User: How does a nanobody grip a protein surface that mixes greasy side chains with charged ones, when burying the first kind can strip water from the second? My target is a putative bacterial pterin-4-alpha-carbinolamine dehydratase.

The target sequence: MTTADELRARHCTPQTQALPEARVAALLALLDGWQREGKAIVRTFSFPYYAATLGFVNRIAPMIHEQDHHPELTVTYNRCTVRYWTHSVDGGQGGLSENDFICAARIDALYREAL

The starting nanobody: QVQLVESGGGLVQAGGSLRLSCTASGYDGGFAIMAWYRQAPGKERELVAAITFRGRAAYADSVKGRFTISRDNTKNTVSLQMDSLKPEDTAVYYCNALTGDDSSPDGEEFWGQGTQVTVSS

In silico complex, binder last:
């Protein structure tokens, strides 16, 4: 049985098939603050000022590099929006894989530690 | 051999209720996820609700507050209570189950044959 802590402990691996929709729904329900947006999941993290926002980006960067699974990041003065999907699944059509949820859970934990 | 058997479909007037049930056989472990999908004529099959082994449920926006998914792990049964039914809920409803183990979220996917739900105005 999968928990957010168990997801966070997993490592990204090459993925070729998008997750079944029931699996996506169950995994998304584990993660507060993440929402489905088309073929992606998205969360916006808020901060008091730009240096703190960039500090968060610098804090998550080592995890992103280690997992070799990259999000789209949008950074404003006081917000960082993280958008995850897996481009390689379903023959390049793209979609959601376990990797997207692993990295989302890891980013949530890194955010909580920075508070 | 895993088999999923749905029951409880039928004809109901708008505003009415139905309860769908699905029992799985031929699998010795607990399913990681059980779910209900539906497919209306001319439309793609869509997820209606899903429930994990521990009972955490997720719902499509179109059915939130009206439908309730539940499961009985001792009987390998998943149910869908459908209240306040609308004509747009008319579809074939399919039971779905996903296996898996603690080391892999990817498991085998099994489908029932479907049960018709028709909501008249």
């Amino acid at each position: 049985m999968t928990t957010a802590d168990e997801l966070r402990a997993r490592h990204c691996t090459p993925q070729t098939q998008a997750l079944p929709e029931a699996r996506v729904a169950a995994l998304l329900a584990l993660l507060d603050g993440w929402q489905r947006e088309g073929k992606a999941i998205v969360r916006t993290f808020s901060f008091p000022y730009y240096a703190a926002t960039l500090g968060f980006v610098n804090r998550i960067a080592p995890m992103i590099h280690e997992q070799d699974h990259h999000p789209e990041l949008t950074v404003t003065y006081n917000r960082c929006t993280v958008r995850y999907w897996t481009h390689s699944v379903d023959g390049g059509q793209g979609g959601l894989s376990e990797n997207d949820f692993i990295c989302a859970a890891r980013i949530d934990a890194l955010y909580r530690e920075a508070l | 051999q895993v088999q999923l058997v749905e029951s409880g479909g039928g004809l109901v007037q708008a505003g009415g209720s139905l309860r769908l049930s699905c029992t799985a056989s031929g699998y010795d472990g607990g399913f990681a996820i059980m779910a209900w999908y539906r497919q209306a004529p001319g439309k793609e099959r869509e997820l209606v609700a899903a429930i994990t082994f521990r009972g955490r449920a997720a719902y499509a926006d179109s059915v939130k507050g009206r439908f309730t998914i539940s499961r009985d792990n001792t009987k390998n049964t998943v149910s869908l209570q459908m209240d306040s039914l609308k004509p747009e809920d008319t579809a074939v409803y399919y039971c779905n189950a996903l296996t898996g183990d603690d080391s892999s979220p990817d498991g085998e996917e099994f489908w029932g044959q479907g049960t018709q739900v028709t909501v008249s105005s």

Expert: It needs a close fit against the nonpolar patches and partners for any polar groups it buries. All structures and effects here come from a structural model, so they are plausible but unverified predictions. Numbering is sequential along each chain, with no antibody scheme. Each candidate is compared with the incumbent, the best design so far. That is initially the starting nanobody, which has no reliably predicted position on the target.

User: Does the binder attach better after S104G?

Expert: No, it is predicted to attach less well. The mutation removes a small side chain from CDR3, the binder's third binding loop. Neither version docks convincingly, so no contact explains the difference.

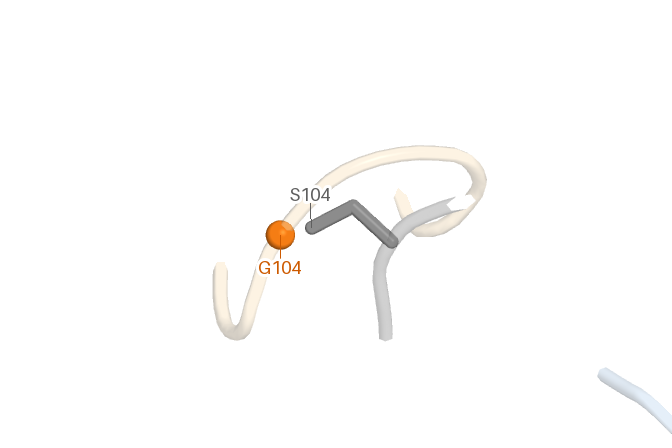
S104G, with the old side chain gray and the new one orange; target residues, blue in these close-ups, are too distant to appear here. The close-ups each come from a single predicted structure, whose polar contacts are dashed; the text goes by what most predictions agree on, which may be fewer bonds.

User: Is D101R worth synthesizing for tighter binding?

Expert: No, it is expected to bind worse. It turns a negative CDR3 residue positive, but with both placements uncertain, I cannot blame a particular target charge.

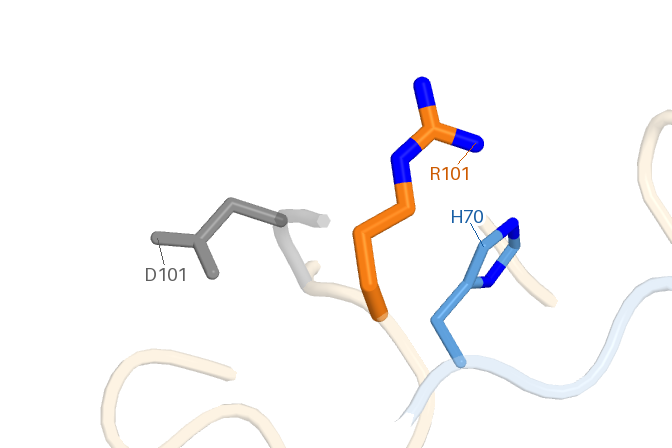
D101R, with the old binder overlaid on the new pose, near target His70.

User: Does L98M raise, lower or preserve binding?

Expert: It lowers predicted binding. Methionine keeps this CDR3 position nonpolar but is unbranched and more flexible. Again, there is no dependable complex to interpret.

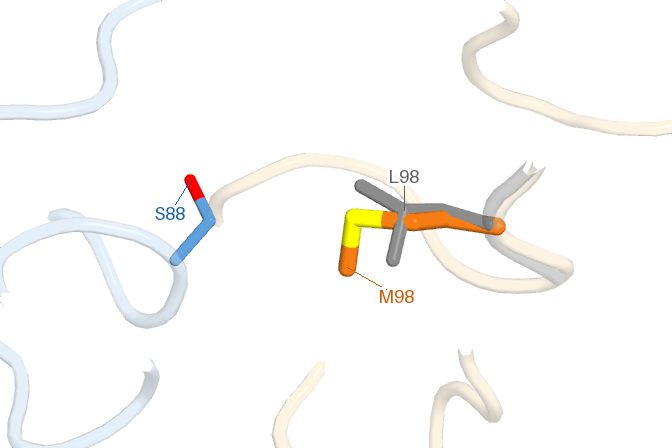
L98M, with the old binder overlaid on the new pose, near target Ser88.

User: Does I33T improve attachment?

Expert: No, modelled attachment is weaker. Threonine makes this CDR1 position smaller and more polar, but neither version settles on the target, so the cause is unclear.

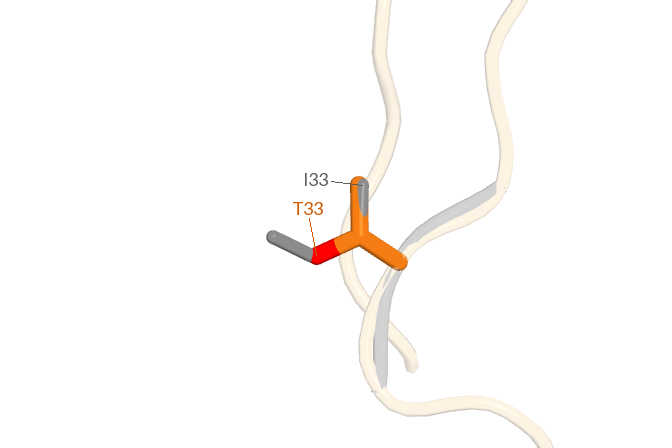
I33T, with no target residue near enough to draw.

User: Would S103V be worth making?

Expert: Yes, predicted binding improves greatly, and it becomes the incumbent. The binder now has a credible pose, with Val103 in CDR3 resting against target Thr2, Leu7, Arg10 and Glu98. Replacing a hydroxyl with branched hydrocarbon probably suits the leucine and the carbon stems of the charged residues.

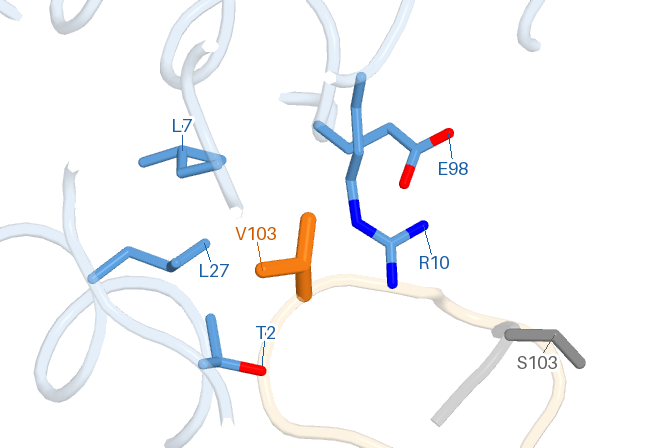
S103V, with the old binder overlaid on the new pose, among target Thr2, Leu7, Arg10, Leu27 and Glu98.

User: What does D102N do to binding?

Expert: It lowers it sharply in the prediction. Asp102 in CDR3 makes a backbone hydrogen bond to target Arg23, whereas the asparagine candidate has no trustworthy pose. The two residues are nearly the same shape, which suggests that the negative charge matters.

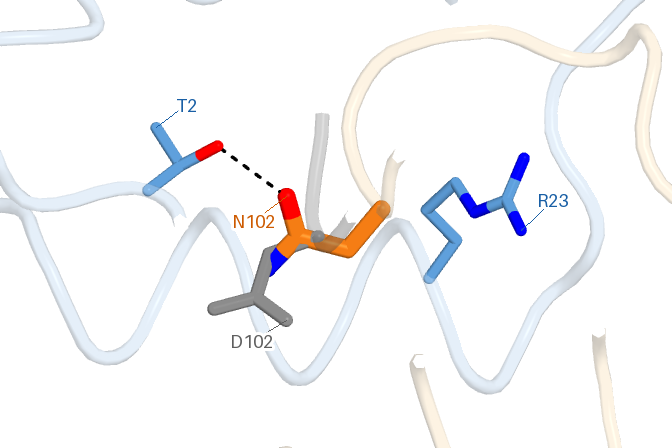
D102N beside target Thr2 and Arg23.

User: Does the binder hold on better with N96F?

Expert: No, it is predicted to hold less well. Asn96 in CDR3 only grazes target Ala22, while Phe96 lies against target Pro48 and Tyr49 in a different pose. The bulky ring may fit the earlier arrangement poorly.

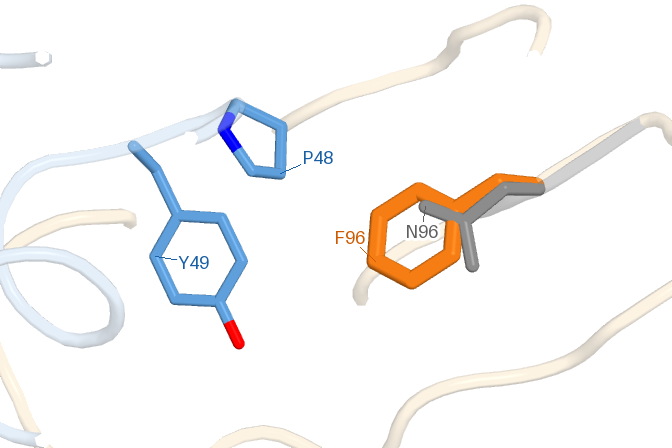
N96F, with the old binder overlaid on the new pose, beside target Pro48 and Tyr49.

User: Is L98R a candidate to synthesize?

Expert: No, it is expected to bind far worse. Binder Leu98 nestles against target Pro20 and Arg23, and with arginine the pose becomes unreliable. A positive charge is probably a poor substitute for hydrocarbon beside a proline ring and another arginine.

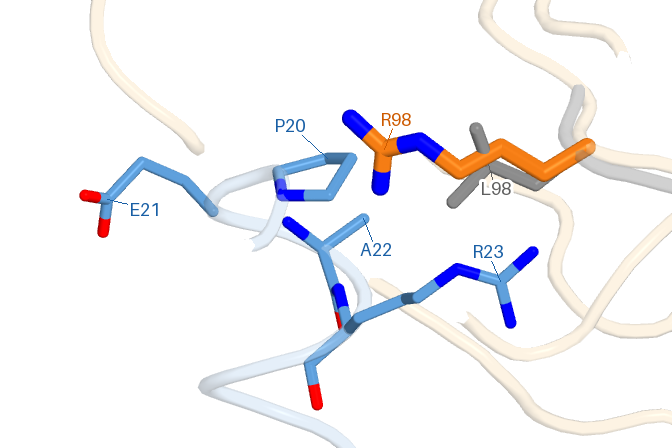
L98R, overlaid on the earlier pose, near target Pro20, Glu21, Ala22 and Arg23.

User: Which way does L98G move binding?

Expert: Far downward, by the prediction, and no convincing pose remains. Glycine has no side chain to cover target Pro20 and Arg23. Since it adds no charge, losing the leucine's packing may be harmful in itself.

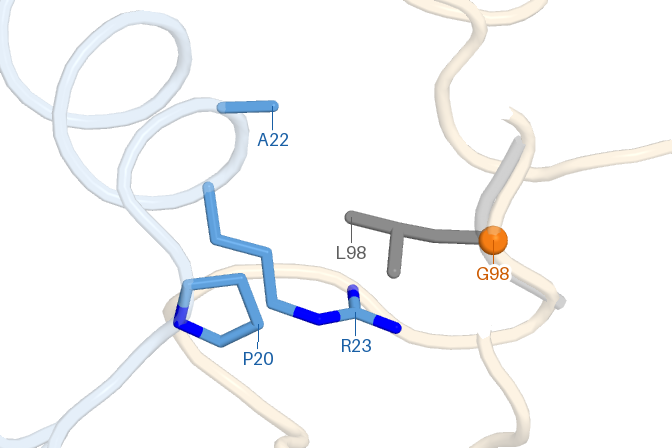
L98G, overlaid on the earlier pose, near target Pro20, Ala22 and Arg23.

User: Is attachment better with T99Q?

Expert: No, modelled attachment is much worse. Thr99 in CDR3 has a backbone hydrogen bond to target Arg23, and the glutamine candidate cannot be placed with confidence. The contacts leave the reason open, though branched threonine may help shape the loop.

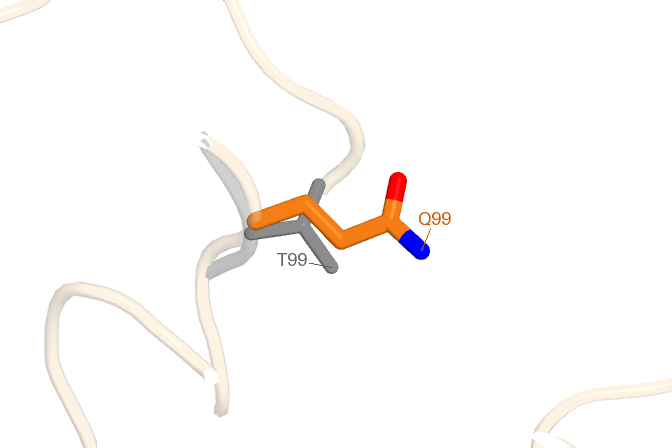
T99Q, with no target residue close enough to show.

User: Is S104G worth making now, alongside Val103?

Expert: Yes, it is predicted to bind better and becomes the incumbent. Ser104's backbone hydrogen bond to target Arg23 gives way to glancing contacts with Arg10, Arg23 and Glu98. Binder Thr99 also loses its bond to Arg23, and Val103 its contact with Arg10. These losses don't explain a gain, but glycine may let the loop bend more comfortably. The same mutation fares worse in the starting nanobody, so context appears to matter.

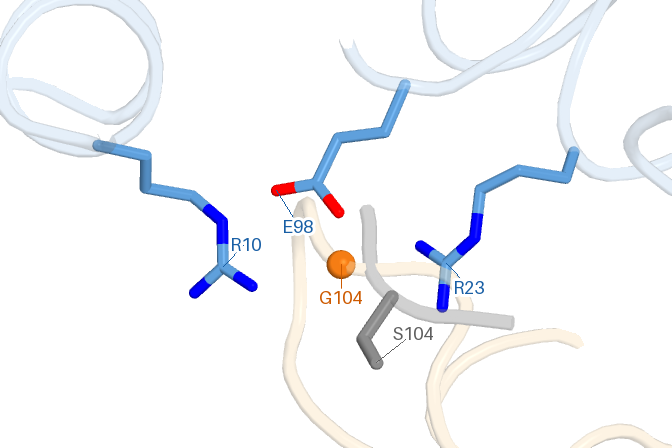
S104G near target Arg10, Arg23 and Glu98.

User: Does R56K raise binding, lower it or leave it alone?

Expert: It lowers computed binding. Arg56 in CDR2 lies against target Ala29 and Leu30. Lysine keeps only Ala29, while binder Ile33 picks up target Ala26. Lysine's more concentrated charge may be less welcome by this nonpolar stretch of helix.

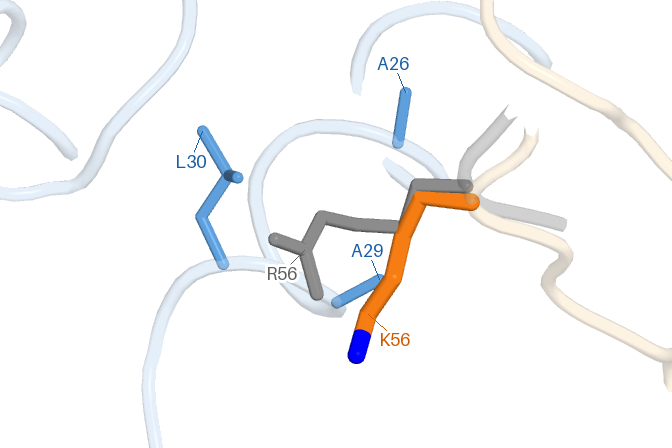
R56K beside target Ala26, Ala29 and Leu30.

User: Does A58M give a better grip?

Expert: No, the predicted grip is far weaker. Ala58 in CDR2 touches target Ala25, and methionine extends to Ala26 and Ala29 too. Binder Leu98 and Thr99 regain their contacts with target Arg23, but binder Arg56 loses both Ala29 and Leu30. The longer side chain probably crowds the helix and displaces its neighbour.

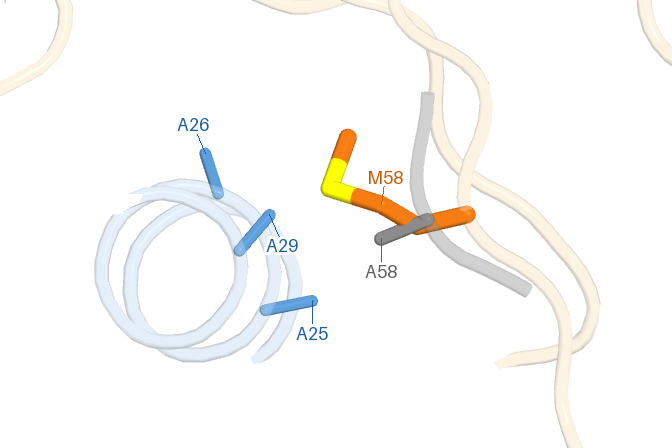
A58M beside target Ala25, Ala26 and Ala29.

User: Should I synthesize D102S?

Expert: No, it is expected to bind much worse. Serine keeps the backbone hydrogen bond to target Arg23. Binder Ile33 even gains packing on target Ala26, Leu98 on Arg23, and Arg56 a hydrogen bond to the Ala29 backbone. Those contacts don't account for the drop, but as with asparagine, the missing negative charge might.

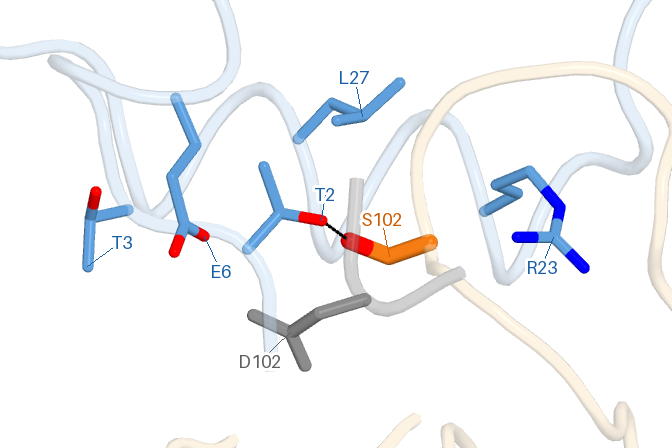
D102S among target Thr2, Thr3, Glu6, Arg23 and Leu27.

User: How does L98Q affect binding?

Expert: It lowers predicted binding steeply. The incumbent's Leu98 covers target Pro20, and glutamine leaves no dependable pose. Its size is similar but its tip is polar, which suggests that the spot needs nonpolar surface as well as bulk.

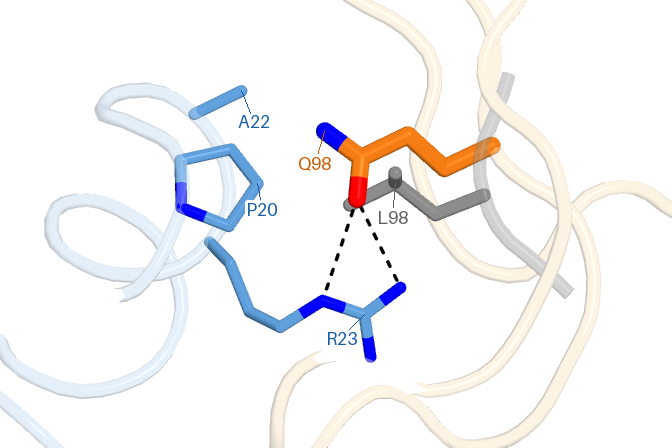
L98Q near target Pro20, Ala22 and Arg23.

User: Does the binder attach better after D102Y?

Expert: No, it attaches far less well in the model. Tyrosine retains the backbone bond to target Arg23 and adds packing on Met1, Thr2, Leu27 and Leu30. Binder Ile33, Arg56 and Leu98 gain the same contacts as with serine, while framework Tyr37 loses target Glu21. The extra surface apparently cannot replace aspartate, whose charge may complement nearby Arg23.

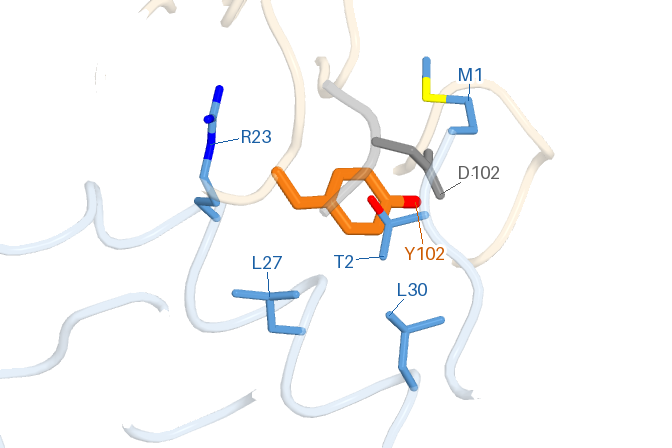
D102Y, with the old binder overlaid on the new pose, among target Met1, Thr2, Arg23, Leu27 and Leu30.

User: Is R56I worth synthesizing?

Expert: Yes, it is predicted to bind better and becomes the incumbent. Isoleucine keeps arginine's contact with target Ala29 and gives up Leu30. Lysine does the same yet fares worse, so losing Leu30 cannot be what decides the outcome. An uncharged, branched side chain probably suits this nonpolar surface better.

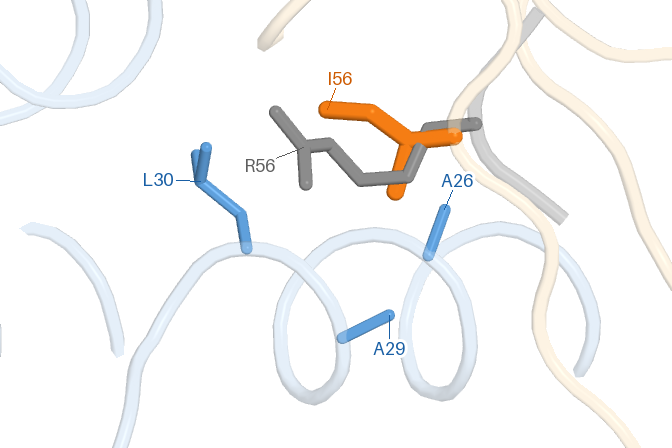
R56I beside target Ala26, Ala29 and Leu30.

User: Which design comes out best overall?

Expert: The one carrying R56I+S103V+S104G, with a confidently modelled interface and far better predicted binding than the start.

Its sequence: QVQLVESGGGLVQAGGSLRLSCTASGYDGGFAIMAWYRQAPGKERELVAAITFRGIAAYADSVKGRFTISRDNTKNTVSLQMDSLKPEDTAVYYCNALTGDDVGPDGEEFWGQGTQVTVSS

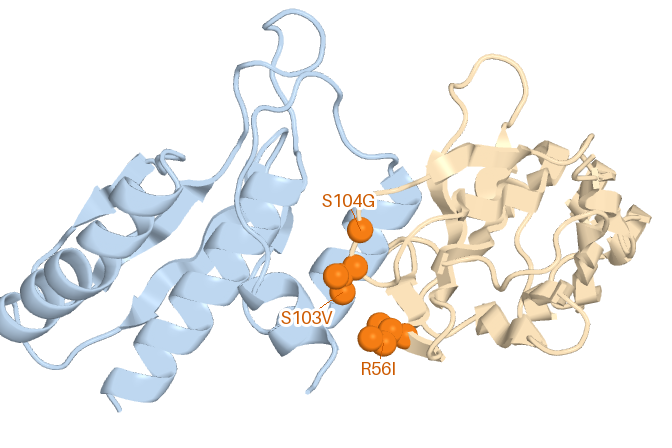
The final complex, with the target pale blue, the binder pale orange and the side chains that differ from the start as orange spheres.

User: What does this target want from a binder?

Expert: The predictions favor nonpolar packing along the target helix from Glu21 to Ala29. In the final complex, binder Ile33, Tyr37, Leu47 and Ala50 gather around target Ala22, and Tyr37 hydrogen-bonds to its backbone. Beside them, the favored choices are a small Ala58 against target Ala25, a branched Ile56 on Ala29, and Leu98 over Pro20.

Near the target's N-terminus, they favor Val103 against Thr3, Glu6 and Leu7, followed by a flexible Gly104, which here makes a backbone hydrogen bond to Arg10. Binder Arg54 adds a hydrogen bond to target Thr3 and a salt bridge to Glu6, though no candidate tests it.

Target Arg23 is the polar hub, with backbone hydrogen bonds from binder Asp101 and Asp102 and a salt bridge from Asp106. Aspartate at 102 beats every replacement tried, despite sitting near the like charge of target Glu6.

The predictions argue against neutralizing Asp102, making Leu98 polar or tiny, adding bulk at 58 or 96, and using lysine at 56 or glutamine at 99. Above all, they favor side chains that suit their surroundings over ones that merely touch more of the target.